# Designing a minibinder against phosphopantothenoylcysteine decarboxylase/phosphopantothenate–cysteine ligase

The target is this enzyme from Micrococcales, or possibly one domain of it.

Target sequence: MARLRPRRLGLARGHLLLVVTGALAARSAPDLVEAVRAWYPDVTVRVLVTEAAQRFVTPTLLRVASRQPVVGPGWTDGHDHAVPHRELAAWADVVLVYPASGNTTAKLAAGIGDCLALATVQDAECPVVLAPGPSPGFAGRRIHQDNVRRLRESGYLVLDPVPGRAASDGTVGPFTPPPPEDLLMAIAGAVLVADPV

Starting binder: SLRERVFGNGLSEEEIAYILFQEIIDALQEFLEKYGGKPPSEVKRELIRILRKIYKSYFEGDYKKVVEYYDEFEKVMEASQ

Backbone model:
Amino acid sequence: MARLRPRRLGLARGHLLLVVTGALAARSAPDLVEAVRAWYPDVTVRVLVTEAAQRFVTPTLLRVASRQPVVGPGWTDGHDHAVPHRELAAWADVVLVYPASGNTTAKLAAGIGDCLALATVQDAECPVVLAPGPSPGFAGRRIHQDNVRRLRESGYLVLDPVPGRAASDGTVGPFTPPPPEDLLMAIAGAVLVADPV
Amino acid sequence: SLRERVFGNGLSEEEIAYILFQEIIDALQEFLEKYGGKPPSEVKRELIRILRKIYKSYFEGDYKKVVEYYDEFEKVMEASQ
């Protein structure tokens, strides 16, 4: 049976902020953006990059995929906002950090907001979903697991590797990103769970 | 029934849980649309509570729990009609 995606993401204004950080899966971010826009034509994807992300993907590819200016990595790059981290956070109906590198995970867990991406994520009042970036070996380290636990306790939705896929066959491929459908499930679910009673 | 269609097809527990979870997302979105986003607050609260359990169970890989919570979700939906 076809592995379906949600018919809707449930975004009030259709605003998805994609934060791309420095891990190999960043190379797949343009394809993810194209898929989201094709599947959900009413969704606007804005992309915010860290400096480290640029080792794995170009802002040009992200701009082409999103049809939007790419924001960052500098505080004044790619936008006209006076207070960029607040305005980007307020613009988003959901933040997807894809991938969330081990460095990004650690800094968020420590409350460090020393770049536009981190400051924006921490200022978001909408759901924040972190897709895994570390290799399976590093993801298993106790210090990383402690960081993930702290983030979950703070209200972040930190995804593990696709639960059934990674666990079911035991295969660890080099830097296989989660399927887009699982990310979209996570987004739609996070938005529904956050909806006030 | 979706349950009958899903369980009879040789699918893995993960595949079944995924289909049920995806169906619950679509069903809850449709339910909210029916009421213009303002369903009876007690029903909405109960459905969201169940969704949180399904969400957690799915991403922790506890697919048996996803099925149990799907059955609970359906009961609440049926009772609300």
């Amino acid at each position: 049976m076809a592995r379906l995606r949600p018919r809707r993401l449930g975004l009030a204004r259709g605003h998805l902020l994609l934060v791309v950080t420095g891990a190999l899966a960043a190379r797949s971010a343009p394809d993810l953006v194209e898929a989201v826009r094709a599947w959900y034509p009413d969704v606007t994807v804005r992309v915010l990059v860290t400096e480290a992300a640029q080792r794995f993907v170009t802002p040009t590819l992200l701009r082409v995929a999103s049809r939007q200016p790419v924001v960052g990595p500098g505080w004044t790059d790619g936008h006209d906002h006076a207070v960029p981290h607040r305005e980007l956070a307020a613009w988003a109906d959901v933040v997807l950090v894809y991938p969330a590198s081990g460095n990004t995970t650690a800094k968020l867990a420590a409350g460090i907001g020393d770049c536009l991406a981190l400051a924006t994520v921490q200022d978001a009042e909408c759901p924040v979903v972190l897709a895994p970036g570390p290799s399976p070996g590093f993801a298993g380290r106790r210090i990383h697991q402690d960081n993930v636990r702290r983030l979950r306790e703070s209200g972040y939705l930190v995804l593990d590797p696709v639960p059934g896929r990674a666990a079911s066959d035991g295969t660890v491929g080099p830097f296989t990103p989660p399927p887009p459908e699982d990310l979209l499930m996570a987004i739609a679910g996070a938005v529904l769970v956050a909806d006030p009673v | 029934s979706l349950r009958e269609r899903v369980f009879g097809n040789g699918l893995s527990e993960e595949e079944i849980a995924y289909i049920l979870f995806q169906e619950i997302i679509d069903a809850l979105q449709e339910f909210l649309e029916k009421y213009g986003g303002k369903p009876p607050s007690e029903v909405k609260r109960e459905l969201i509570r169940i969704l949180r359990k399904i969400y957690k169970s799915y991403f922790e890989g506890d697919y048996k729990k996803v099925v149990e919570y799907y059955d609970e979700f359906e009961k609440v939906m049926e009772a609300s009609q």

Every structure and binding outcome here is computed, not measured.

## Helix 2 and the loop after helix 3

Trial 1. In the starting binder, our first reference, Ile25 rests against the target's Pro6, Met185, Ala188 and Leu192. Binder Gln29 contacts target Leu192 and hydrogen-bonds to the backbone of Arg8, which also forms a salt bridge with binder Glu33. Are I25T, Q29R and E33V bad news for binding?

Prediction: Yes, binding suffers badly, and the reference stands. No reliable complex emerges. Plausibly, threonine covers the hydrophobic patch poorly, while gaining an arginine and losing a glutamate makes the approach to target Arg8 unfavorable.

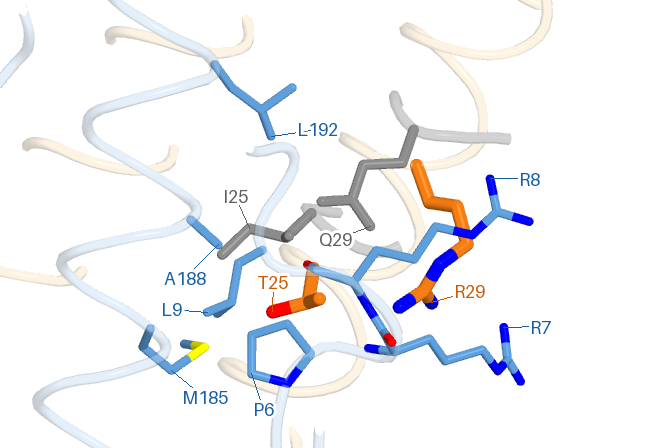
Q29R and I25T overlaid on the reference pose near target Pro6, Arg8, Met185 and Leu192, with old side chains gray, new ones orange and target residues blue. Dashes in these pictures mark polar contacts in a single prediction; the text goes by what most predictions agree on, which may be fewer bonds.

Trial 2. Binder Gly61, in a loop, has no lasting contact with the target. How does the G61H variant compare with the reference?

Prediction: It binds more tightly and becomes the reference. His61 makes no lasting contact either, so the contacts do not explain the gain.

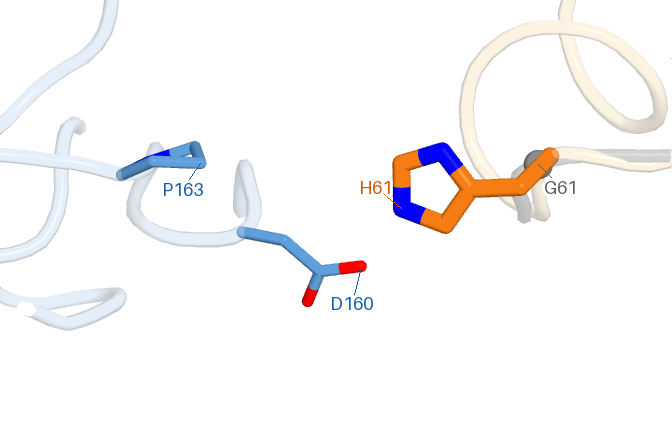
G61H with target Asp160 and Pro163.

## Aromatic and aliphatic contacts of helices 2 and 3

Trial 3. Binder Tyr18 lies against target Arg3, Leu4 and Met185 and hydrogen-bonds to the Leu4 backbone. Binder Leu32 grazes target Leu192 and Asp195, and binder Phe59 sits on target Leu159 and Ala186. Is the binder improved by Y18H, L32K and F59Y?

Prediction: It appears not; binding worsens, and all are dropped. His18 only hydrogen-bonds to target Arg3, and Tyr59 shifts to target Leu157 and Leu159. Lys32 forms a salt bridge with target Asp195 while binder Lys44 loses its own, suggesting that the lysines compete for one partner.

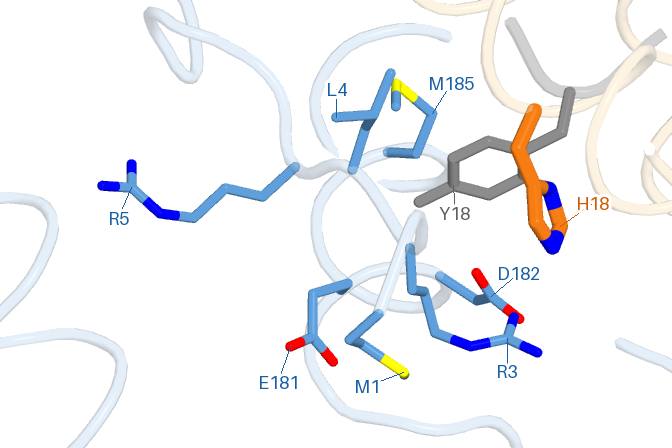
Y18H with target Arg3, Leu4 and Met185.

Trial 4. Binder Gln22 lies against target Leu4 and Met185, and binder Leu51 against target Leu192 and Val193. What do Q22M and L51K do to affinity?

Prediction: They lower it sharply and are discarded. The model finds no convincing placement for the binder. Pushing a charged lysine against hydrophobic side chains is a likely cause, though Q22M is not tested alone.

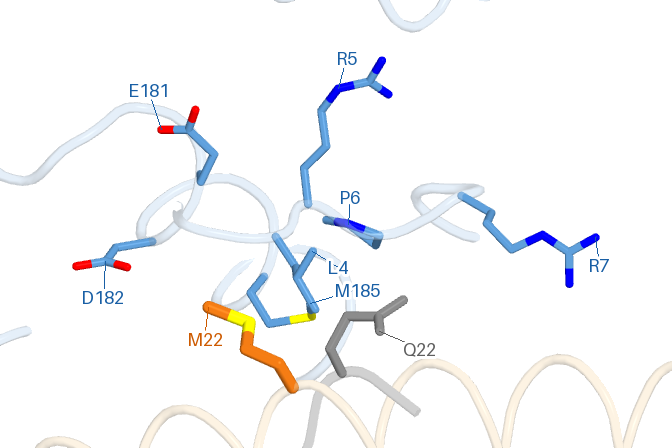
Q22M with target Leu4, Arg5 and Met185.

Trial 5. Binder Tyr18 bonds to the target's Leu4 backbone, and binder Ala27 makes no stable contact. Binder Lys44 pairs with target Asp195, bonds to the Pro196 backbone and touches Val197. What is the expected outcome of Y18F, A27S and K44R?

Prediction: Probably diminished binding, so the reference stays. Phe18 retains the packing and adds target Glu181, but lacks the hydroxyl for the Leu4 bond. Arg44 keeps the salt bridge, and Ser27 stays clear of the target. The missing bond may matter, or serine may weaken the helix.

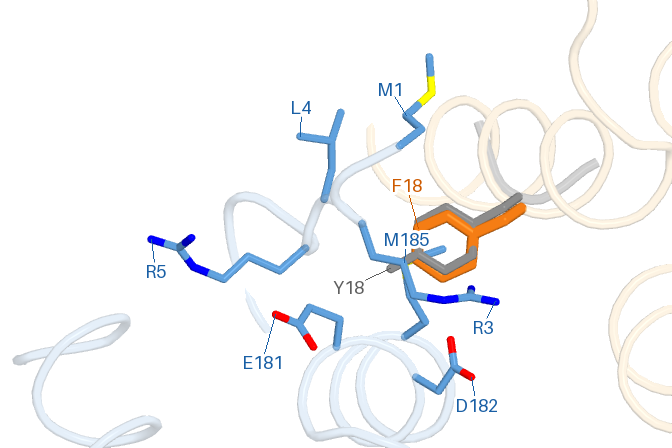
Y18F with target Arg3, Leu4, Glu181 and Met185.

Trial 6. Binder Leu32 skims target Leu192 and Asp195, binder Tyr58 hydrogen-bonds to target Arg3, and binder Phe59 covers target Leu159 and Ala186. Do L32Y, Y58Q and F59G spell trouble for binding?

Prediction: Yes, binding drops steeply, and none is kept. No dependable bound structure is obtained. Removing neighboring aromatic rings probably strips away contact surface, and glycine may also loosen helix 3.

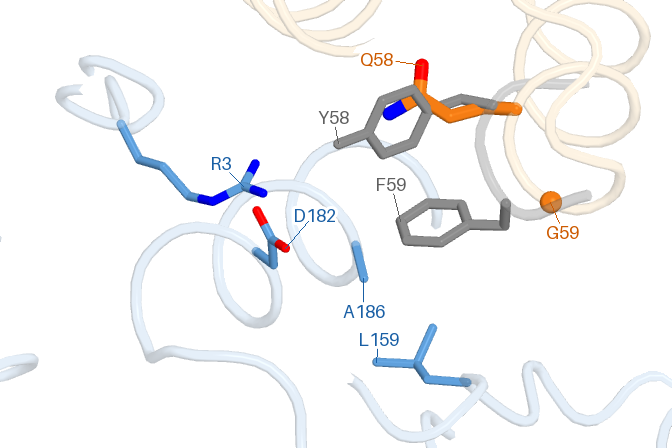
F59G and Y58Q overlaid on the reference pose near target Arg3, Leu159, Asp182 and Ala186.

Trial 7. Binder Glu14 forms a salt bridge with target Arg3. Binder Arg52 lies along target Val193 and bonds to its backbone, while binder Phe59 contacts target Leu159 and Ala186. How does a variant with E14F, R52A and F59Y compare with the reference?

Prediction: It binds far more weakly and is set aside. Phe14 meets target Pro163 in place of Arg3, and Ala52 touches Val193 without the hydrogen bond. Tyr59 keeps the old contacts and adds a bond to the target's Ala186 backbone, so the lost polar links at binder positions 14 and 52 seem the likelier cause.

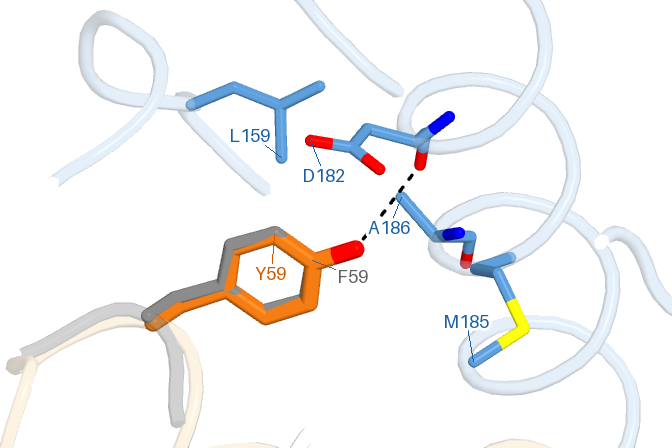
F59Y with target Leu159, Asp182 and Ala186.

Trial 8. Binder Leu28 and Gln29 both touch target Leu192, with Gln29 also bonding to the target's Arg8 backbone. Binder Ile48 rests on target Val193. Is the binder improved by L28M, Q29L and I48V?

Prediction: It appears not; binding weakens, and the reference holds. Met28 and Leu29 still reach Leu192, but Leu29 can hydrogen-bond to Arg8 only through its own backbone, and the shorter Val48 merely brushes Leu192 and Val193. Binder Asp26 and Lys44 also lose their salt bridges, consistent with a looser fit.

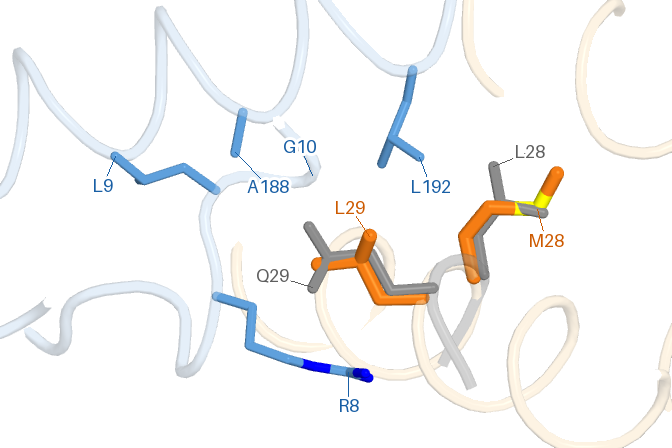
Q29L and L28M with target Arg8, Ala188 and Leu192.

Trial 9. Binder Glu15 just reaches target Met1, and binder Ile25 nestles against target Met185, Ala188 and Leu192. What do E15K and I25L do to affinity?

Prediction: They lower it and are not retained. Lys15 lies against Met1, while Leu25 keeps Met185 and Ala188 but loses Leu192. Isoleucine's branching may fit this patch better, and lysine may be unwelcome near the target's arginine-rich N-terminus.

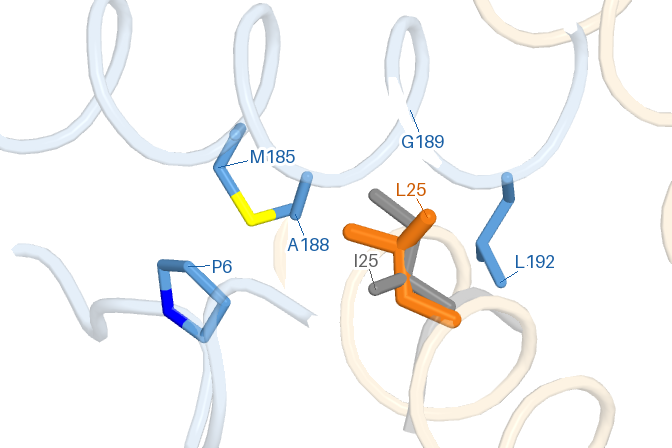
I25L with target Met185, Ala188 and Leu192.

## Around the target's N-terminal loop

Trial 10. Binder Glu30 grazes target Arg7, and binder Glu60 has no persistent partner. What is the expected outcome of E30D and E60Q?

Prediction: Probably improved binding, making this the new reference. Asp30 forms salt bridges with target Arg7 and Arg8, perhaps because the shorter side chain places its charge better. Gln60 brushes target Asp160, where a neutral amide may avoid repulsion. Either substitution could contribute.

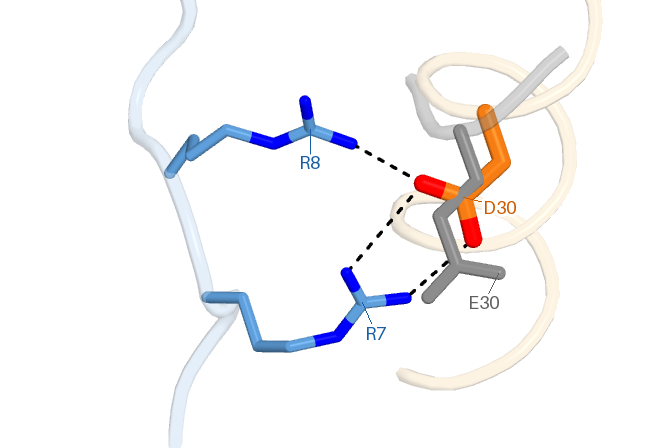
E30D with target Arg7 and Arg8.

Trial 11. Binder Gln22 now touches target Arg5 and Met185, while binder Lys56 and Ser80 have no regular contacts. Are Q22N, K56D and S80A bad news for binding?

Prediction: No, binding rises, and all are carried forward. Asn22 keeps those contacts and adds target Leu4, while Asp56 and Ala80 remain out of contact. The smaller amide may fit more snugly, but the cause is uncertain, and the gain comes despite binder Arg52 losing its bond to target Val193.

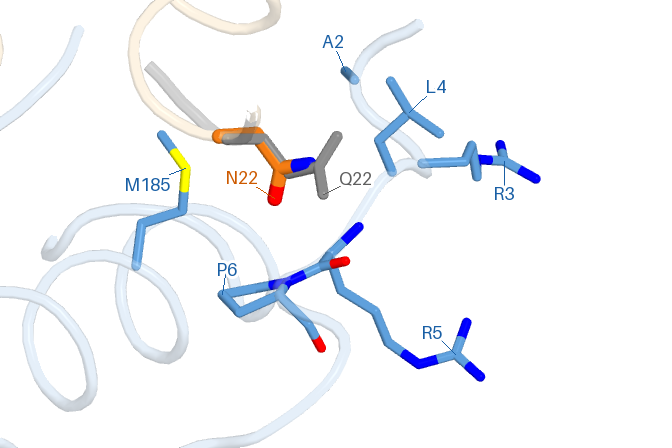
Q22N with target Leu4, Arg5 and Met185.

Trial 12. Binder Tyr18 bonds to the target's Leu4 backbone and touches Glu181 and Met185. Binder Asp26 makes a salt bridge and a hydrogen bond with target Arg7. Binder Tyr55 spans target Leu157, Leu159, Ala186, Gly189 and Ala190, bonding to the Ala186 backbone. How does a variant with Y18S, D26Q and Y55L compare with the reference?

Prediction: It binds more tightly and takes over as the reference. Ser18 only skims the target's N-terminus, Gln26 simply leans on Arg7, and Leu55 fits against target Leu157, Gly189 and Val193. Binder Asn22 gains a bond to the target's Arg5 backbone, and binder His61 meets target Asp160. Smaller side chains may let the binder settle differently. Since Ser18 also lacks the Leu4 bond, that bond seems dispensable in this setting.

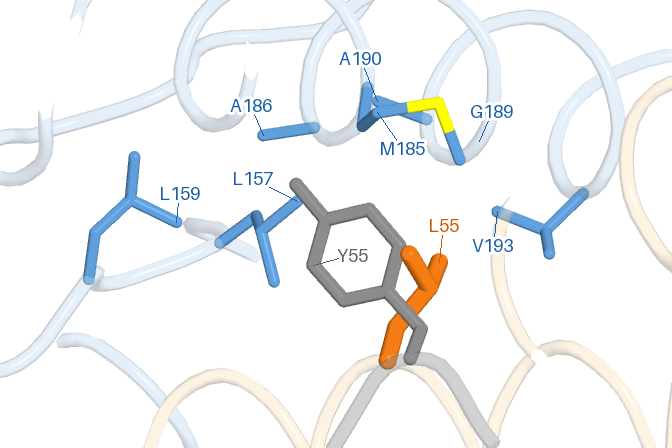
Y55L with target Leu157, Ala186, Gly189 and Val193.

## Outlying positions and helix 3

Trial 13. Neither Lys38, in a binder loop, nor Val66, in its helix 4, has a lasting target contact. Is the binder improved by K38E and V66A?

Prediction: It appears not; little changes, and the reference stays. Neither new residue engages the target, which likely explains the tolerance.

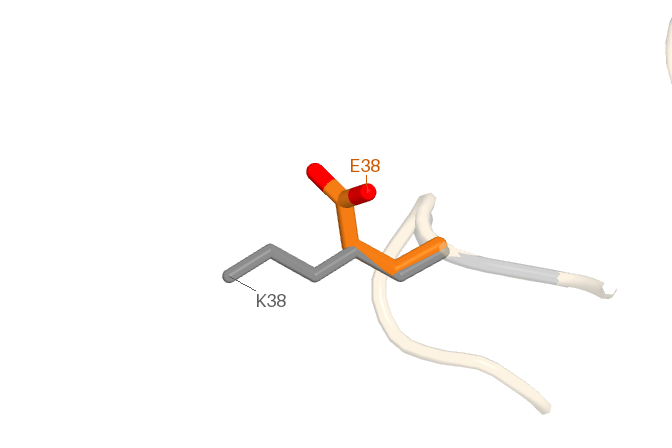
K38E, with no target residue near enough to draw.

Trial 14. Binder Phe7, in helix 1, and Leu11, in the following loop, make no consistent target contact. What do F7V and L11Y do to affinity?

Prediction: They leave it about the same and are not adopted. Val7 stays clear, Tyr11 reaches target Met1, and binder Glu14 stops packing against target Arg3. These peripheral changes may be minor or may cancel.

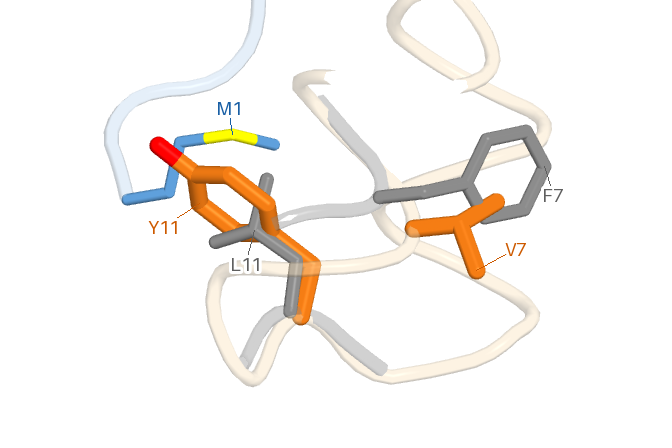
L11Y and F7V with target Met1.

Trial 15. Binder Gln26 leans on target Arg7, and binder Leu51 on target Leu192 and Val193. Binder Phe59 covers target Leu159, Asp182 and Ala186, with a backbone-to-backbone bond to Asp160. What is the expected outcome of Q26E, L51A and F59L?

Prediction: Probably diminished binding, leaving the reference in place. Glu26 gains a salt bridge with Arg7, but Ala51 scarcely reaches Val193, and Leu59 contacts only target Leu157 and Leu159. The lost packing probably outweighs the new charge pair.

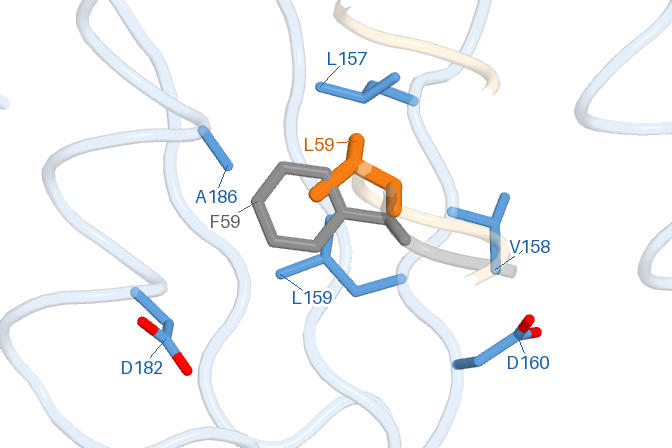
F59L with target Leu157, Leu159, Asp160, Asp182 and Ala186.

Trial 16. Binder Phe31 and Val43 have no stable target partners. Are F31Y and V43A bad news for binding?

Prediction: No, they are roughly neutral, and the reference is unchanged. Tyr31 and Ala43 also stay off the interface, probably leaving it undisturbed.

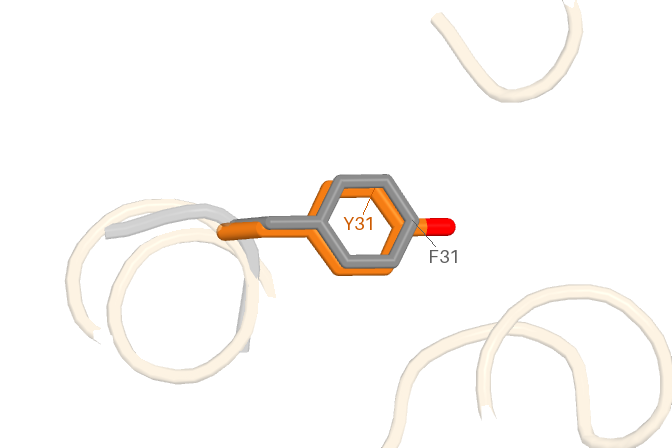
F31Y, with no target residue within drawing range.

## The interface as a whole

The best design comes from trial 12 and carries Y18S, Q22N, D26Q, E30D, Y55L, K56D, E60Q, G61H and S80A. It is predicted to bind far better than the starting binder, with a confidently modelled interface.

Final binder: SLRERVFGNGLSEEEIASILFNEIIQALQDFLEKYGGKPPSEVKRELIRILRKILDSYFQHDYKKVVEYYDEFEKVMEAAQ

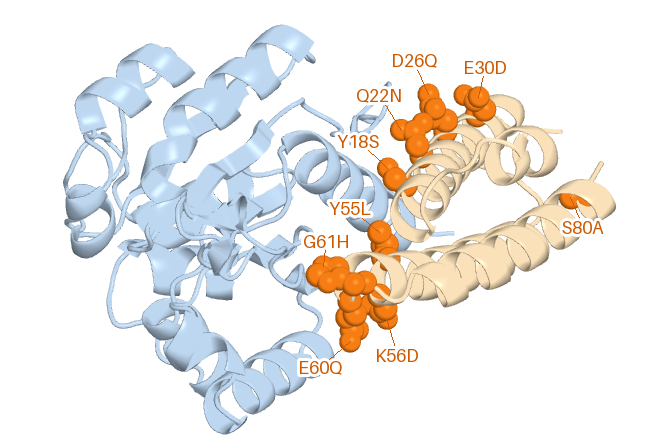
The final complex, with the target pale blue, the binder pale orange and side chains that differ from the start as orange spheres.

The predictions favor a hydrophobic center, with binder Phe21, Ile25, Leu28, Ile48, Leu51 and Leu55 covering the target helix from Met185 to Val193. Beside it, binder Phe59 covers target Leu159 and Ala186, and binder His61 ends up against target Asp160 and Val162.

Along the target's basic N-terminal loop, they favor acids and amides. Binder Glu14 pairs with target Arg3, binder Asp30 with Arg7 and Arg8, and binder Glu33 with Arg8, while binder Asn22 and Gln29 bond to the loop's backbone. Elsewhere, binder Lys44 pairs with target Asp195, and binder Arg52 and Tyr58 hydrogen-bond to target Val193 and Asp182, respectively. Binder positions 18 and 55 can do without tyrosine in the combination tested.

Most substitutions come in groups, so individual blame is tentative. Still, the predictions argue against shrinking or charging the central hydrophobic residues, replacing Phe59, removing acids that face the target's arginines, or giving up packing for an extra salt bridge.